# Designing an antibody against a Francisella phage tail assembly protein

The target is a phage tail assembly protein from Francisella: MNVEKIELRDEVELLDGKKTKTLELREPTRADLAAVHRVAKTDIAREDAMIIRLSGISQESLDNMPICDNNKVVYALEKMGAFDYDPKS

The starting antibody Fv, numbered sequentially within VH and VL: VH: QVQLVESGGGLVQPGGSLRLSCAASGFDFSINKMSWVRQAPGKGLEWVSAITSEGDITYYADSVKGRFTISRDNSKNTLYLQMNSLRAEDTAVYYCARARGFLIQHSRFDVWGQGTLVTVSS VL: QSALTQPASVSGSPGQSITISCTGTSSDVDFGEFVSWYQQHPGKAPKLMIYGIDLRASGVSNRFSGSKSGNTASLTISGLQAGDEADYYCSSFSSSASQIVFGTGTKVEIK

All structures and binding effects here, however plausible, are computed rather than measured.

## The VH loops and the target's Asn71

Round 1: What do VH Ser53Leu and VH Arg108Asp do to the starting design?

Prediction: The variant scores far below it, so the start remains the incumbent, the best design so far. Ser53 grazes target Asp43 and Arg46, while Arg108 forms salt bridges with target Glu78 and Asp84. No reliable pose emerges for the variant. Aspartate would plausibly repel those acids, though leucine's bulk may also hurt.

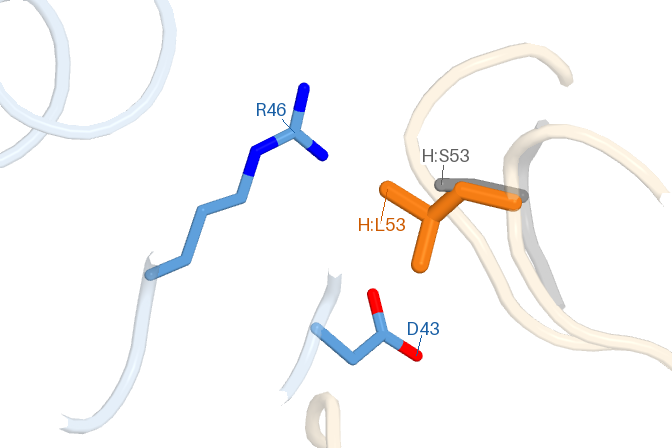
VH Ser53Leu laid onto the earlier pose, with the old side chain gray, the new one orange, and target Asp43 and Arg46 blue. Each close-up shows one of several predicted models, with close polar atoms joined by dashes; the discussion ignores those that don't recur across predictions.

Round 2: How do VH Ile31Tyr and VH Leu103Val fare?

Prediction: They score above the incumbent, and both carry forward. Ile31 rests against target His37, whereas the larger tyrosine also reaches Leu33 and Ala34. Val103 keeps leucine's contact with target Ile44 and adds Asp43, and VH Phe102 gains target Arg46. Broader packing probably helps, but neither substitution is tested alone.

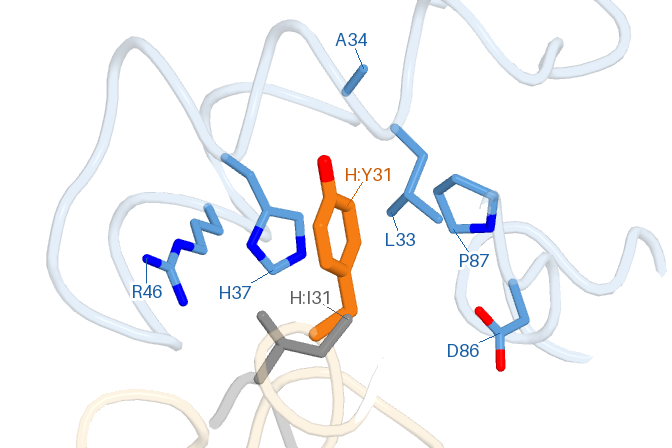
VH Ile31Tyr near target Leu33, Ala34 and His37.

Round 3: What follows from reversing a charge with VL Glu33Arg?

Prediction: The design scores below the incumbent. Arginine keeps glutamate's packing against target Asn71 and adds a hydrogen bond to it, but VH Phe102 loses target Arg46. A local gain may come at a cost elsewhere.

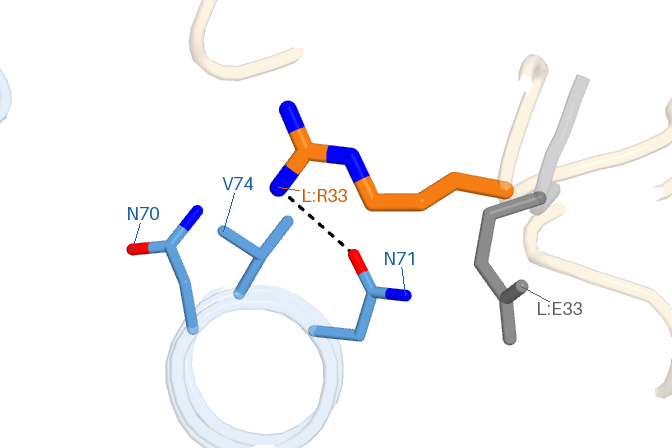
VL Glu33Arg beside target Asn70, Asn71 and Val74.

Round 4: What happens with VH Tyr31Gln and VH Arg100Glu?

Prediction: This pair scores far below the incumbent and cannot be placed with confidence. It removes the ring lying on target Leu33, Ala34 and His37, along with an arginine that holds target Asp84 by a salt bridge and a backbone hydrogen bond. Setting acid against acid is a likely contributor.

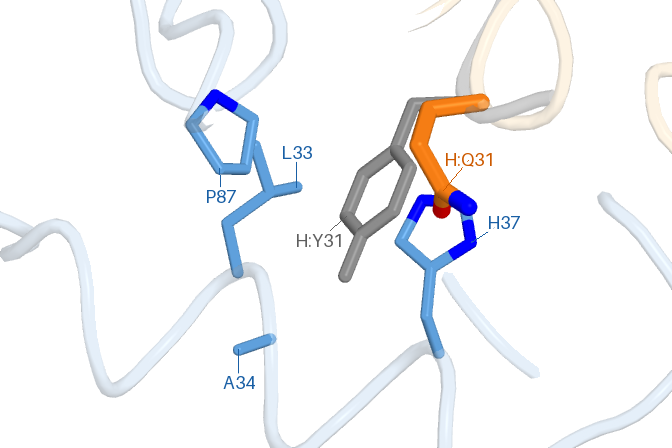
VH Tyr31Gln laid onto the earlier pose, near target Leu33, Ala34 and His37.

## The target's helices

Round 5: How does VL Gly52Glu compare?

Prediction: It scores far below the incumbent, with no dependable pose. Glycine only brushes target Tyr75. There may be no room for a long side chain here, especially an acidic one near target Glu78.

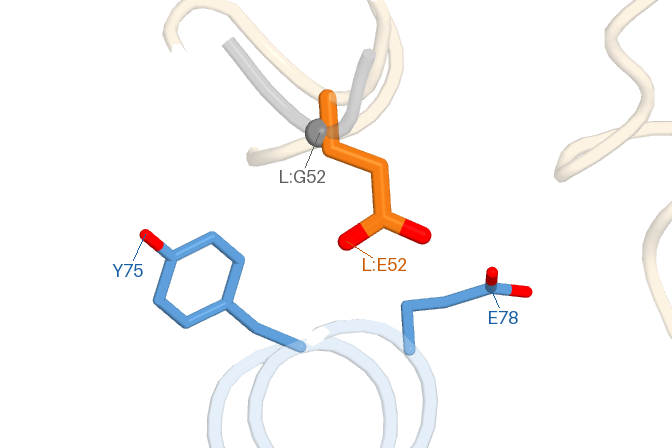
VL Gly52Glu with target Tyr75 and Glu78.

Round 6: What does removing a hydroxyl through VH Tyr31Phe do?

Prediction: The variant scores about level with the incumbent, which stays. Phenylalanine keeps target Leu33 and trades Ala34 and His37 for Arg30, so the hydroxyl appears dispensable.

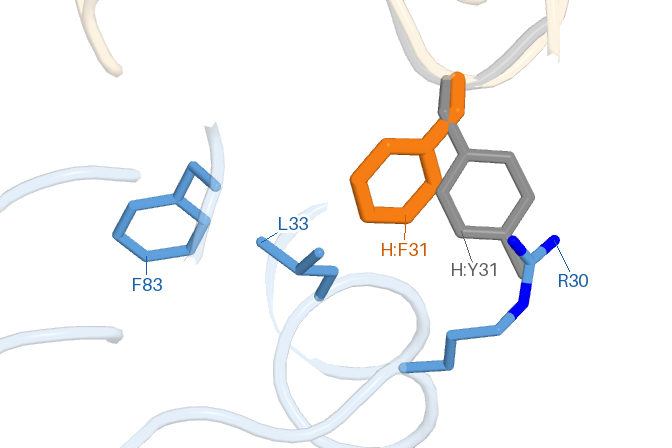
VH Tyr31Phe, with the old binder laid onto the new pose, near target Arg30, Leu33 and Phe83.

Round 7: Where do VL Glu33Ser and VL Asp54Glu leave the design?

Prediction: It scores far below the incumbent, and its placement is uncertain. Glu33 lies against target Asn71, and Asp54 hydrogen-bonds to target Tyr75. Serine may be too short for the former contact, or glutamate too long for the latter despite keeping the charge.

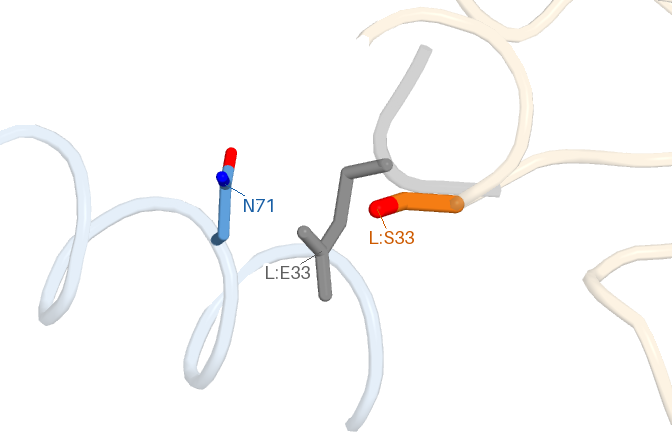
VL Glu33Ser beside target Asn71.

Round 8: What is the effect of VH Phe102Asp with VH His106Asp?

Prediction: Together they score far below the incumbent and yield no trustworthy pose. Phe102 nestles among target Leu33, Val36, Arg46, Glu47, Met50 and Phe83, while His106 covers target Val74. Aspartate is small and costly to strip of water, so it probably suits neither of these largely nonpolar sites.

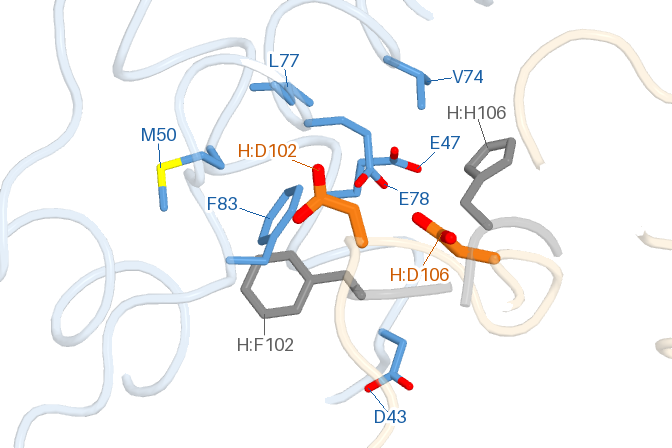
VH Phe102Asp and His106Asp laid onto the earlier pose, near target Glu47, Met50, Val74 and Phe83.

Round 9: What comes of VH Tyr31His and VL Tyr51Met?

Prediction: The result scores below the incumbent. His31 keeps target His37 and reaches Tyr85 but gives up Leu33 and Ala34. In the framework, Tyr51 presses against target Glu78, which methionine hardly reaches. VH Arg100 also loses its hydrogen bond to the target's Asp84 backbone. Any of these losses could matter.

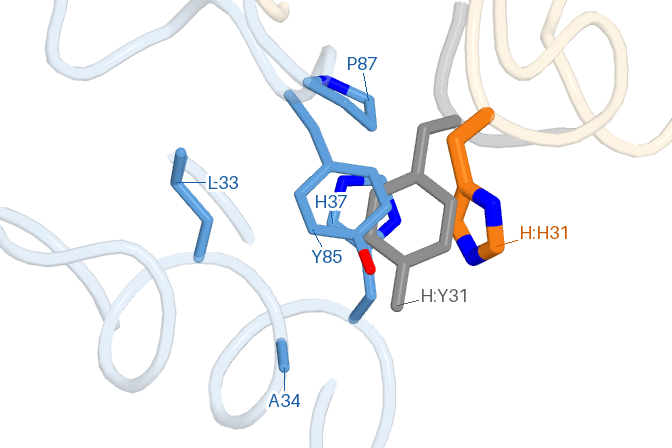
VH Tyr31His among target Leu33, Ala34, His37 and Tyr85.

Round 10: How does the design respond to VH Phe27Tyr and VL Tyr51Asp?

Prediction: It scores far below the incumbent, leaving no reliable structure to inspect. Phe27 only skims target Asp86 and Lys88. The likelier cause is Asp51, which would replace a ring lying on target Glu78 with a like charge, although the pairing leaves this unproven.

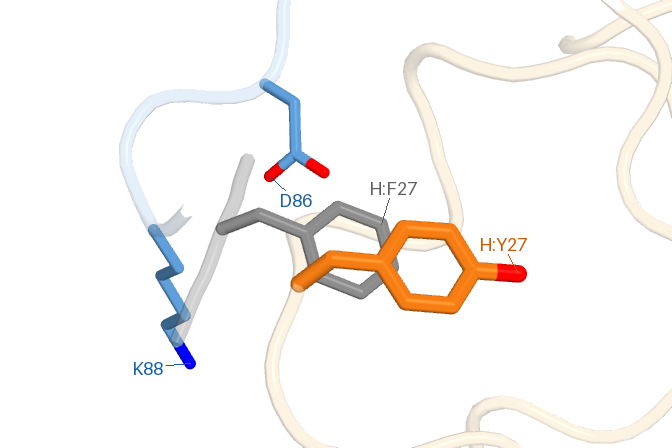
VH Phe27Tyr near target Asp86 and Lys88.

Round 11: What about VH Tyr31Ile together with VH Ile57Thr?

Prediction: The variant scores roughly even with the incumbent and is not adopted. Ile31 retains only target His37, and neither residue at VH position 57 has a lasting target contact. Unless threonine compensates indirectly, this suggests that VH Val103 mattered in round 2.

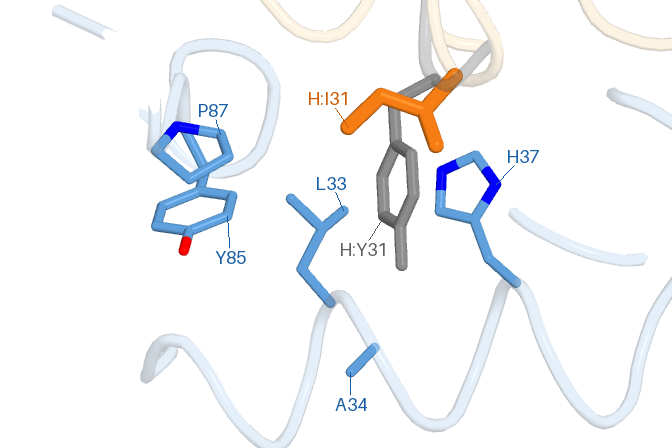
VH Tyr31Ile with target Leu33, Ala34 and His37.

## Around the target's Asp86 and Arg46

Round 12: How does VH Arg100Trp fare?

Prediction: Tryptophan scores below the incumbent's arginine. It spreads over target Phe83, Asp84, Tyr85 and Asp86, hydrogen-bonding to Asp84 and the Phe83 backbone, but cannot make arginine's salt bridge to Asp84. This acidic loop seems to value positive charge over extra packing.

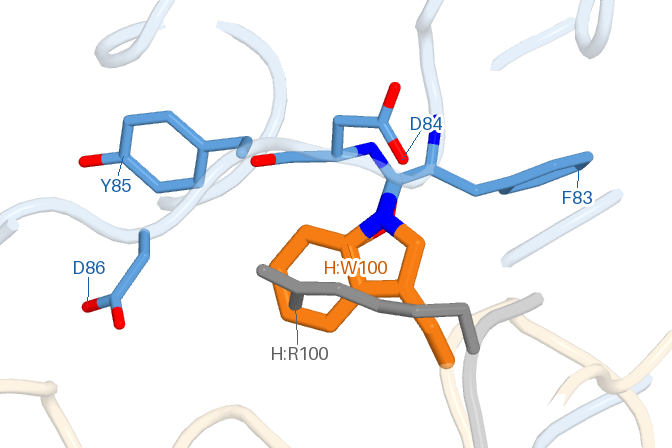
VH Arg100Trp beside target Phe83, Asp84, Tyr85 and Asp86.

Round 13: What do VH Asp28Asn and VH Tyr31Ile bring?

Prediction: They score below the incumbent. Position 28 exchanges a backbone hydrogen bond with target Asp86 for packing against Pro87. Ile31 again loses target Leu33 and Ala34, and VH Arg100 loses its salt bridge to target Asp84. Since Ile31 is tolerated in round 11, suspicion falls on asparagine or the combination.

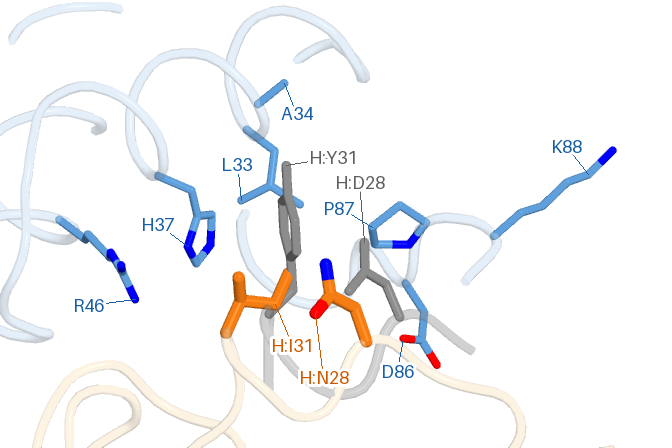
VH Tyr31Ile and Asp28Asn near target His37, Asp86 and Pro87.

Round 14: What results from VH Glu54Met and VH Asp56Glu?

Prediction: The variant scores above the incumbent and replaces it. Met54 gives up a salt bridge to target Arg46, but Glu56 takes it over. Where Asp56 merely grazes target Lys41 and Thr42, the longer glutamate also hydrogen-bonds to the target's Asp43 backbone. That reach may outweigh its closeness to Asp43's negative charge.

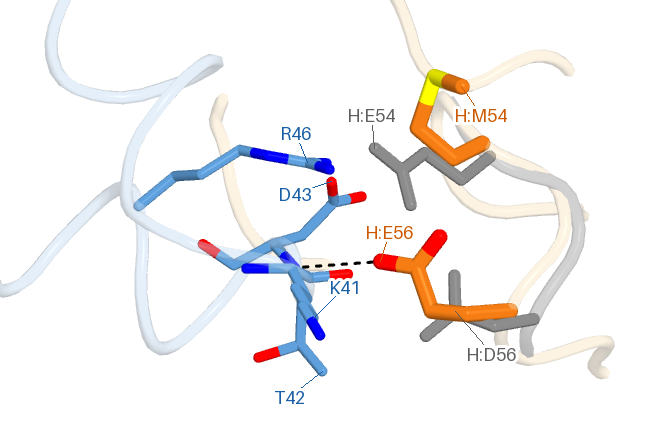
VH Asp56Glu and Glu54Met with target Lys41, Thr42, Asp43 and Arg46.

Round 15: What difference does VH Ser53Asn make?

Prediction: It scores below the incumbent. Both side chains hydrogen-bond to target Arg46, so the local contact does not explain the drop. Elsewhere, VH Arg98 loses a salt bridge to target Asp86 and VH Val103 leaves target Glu47, perhaps because the larger residue shifts the fit.

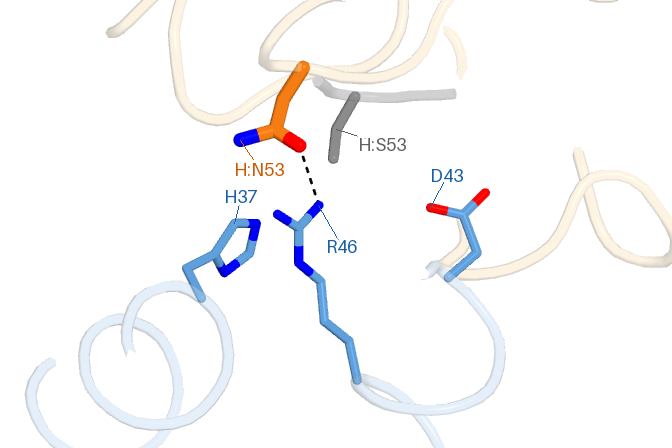
VH Ser53Asn near target His37, Asp43 and Arg46.

Round 16: How does VH Asp28Ile compare?

Prediction: This design scores above the incumbent and takes its place. Asp28 by now rests on target Pro87, and isoleucine adds Tyr85, while VH Val2 gains target Asp86. Nonpolar packing and the removal of an acid near this acidic loop plausibly outweigh the losses: VH Glu56's salt bridge to target Arg46, VH Phe102's contact with target Leu33, and VH Val103's with target Glu47.

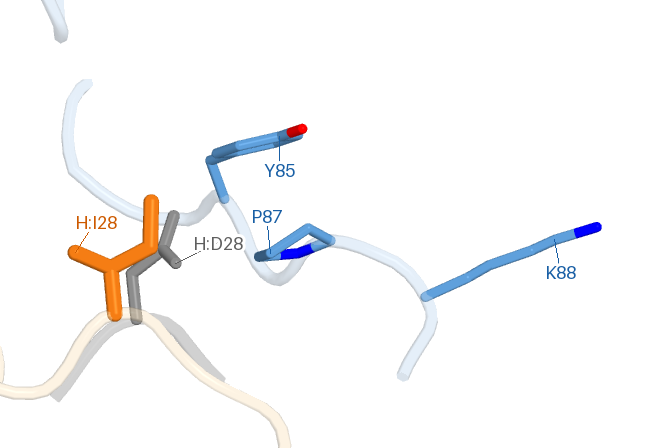
VH Asp28Ile beside target Tyr85, Pro87 and Lys88.

## The whole interface

The best design carries Asp28Ile, Ile31Tyr, Glu54Met, Asp56Glu and Leu103Val, all in VH. It scores far above the start, and its interface is predicted with confidence.

Its sequence: VH: QVQLVESGGGLVQPGGSLRLSCAASGFIFSYNKMSWVRQAPGKGLEWVSAITSMGEITYYADSVKGRFTISRDNSKNTLYLQMNSLRAEDTAVYYCARARGFVIQHSRFDVWGQGTLVTVSS VL: QSALTQPASVSGSPGQSITISCTGTSSDVDFGEFVSWYQQHPGKAPKLMIYGIDLRASGVSNRFSGSKSGNTASLTISGLQAGDEADYYCSSFSSSASQIVFGTGTKVEIK

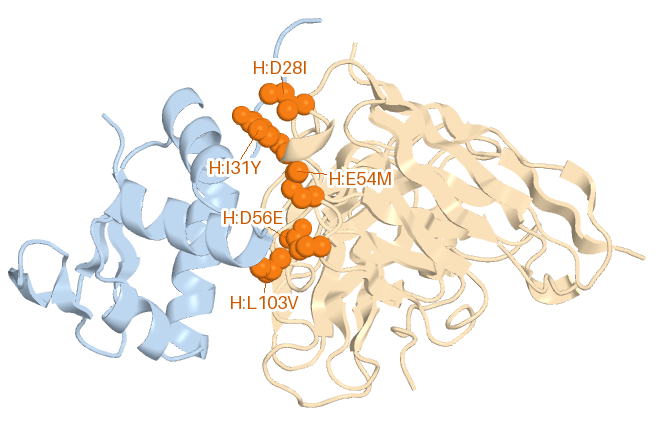
The final complex, with the target pale blue, the binder pale orange, and side chains that differ from the start as orange spheres.

The predictions favor arginines at VH 98, 100 and 108, facing the acidic patch of target Glu78, Asp84 and Asp86, with nonpolar VH Ile28 on neighboring Tyr85 and Pro87. They favor an aromatic VH Phe102 against target Met50 and Phe83, and compact VH Val103 on target Ile44. Near target Asp43 and Arg46, they prefer small, polar VH Ser53 and the reach of VH Glu56, tested only alongside Met54. VH 31 is more forgiving, accepting tyrosine, phenylalanine and apparently isoleucine.

Along the target helix from Asn71 to Lys79, the favored design keeps the packing of VH His106 and VL Glu33, Phe34, Tyr51 and Leu55, the hydrogen bond of VL Asp54, and tiny VL Gly52. The predictions discourage new acids facing the acidic patch, charges in place of packed rings, extra bulk at VH 53, and trading VH Arg100's charge for a broader contact.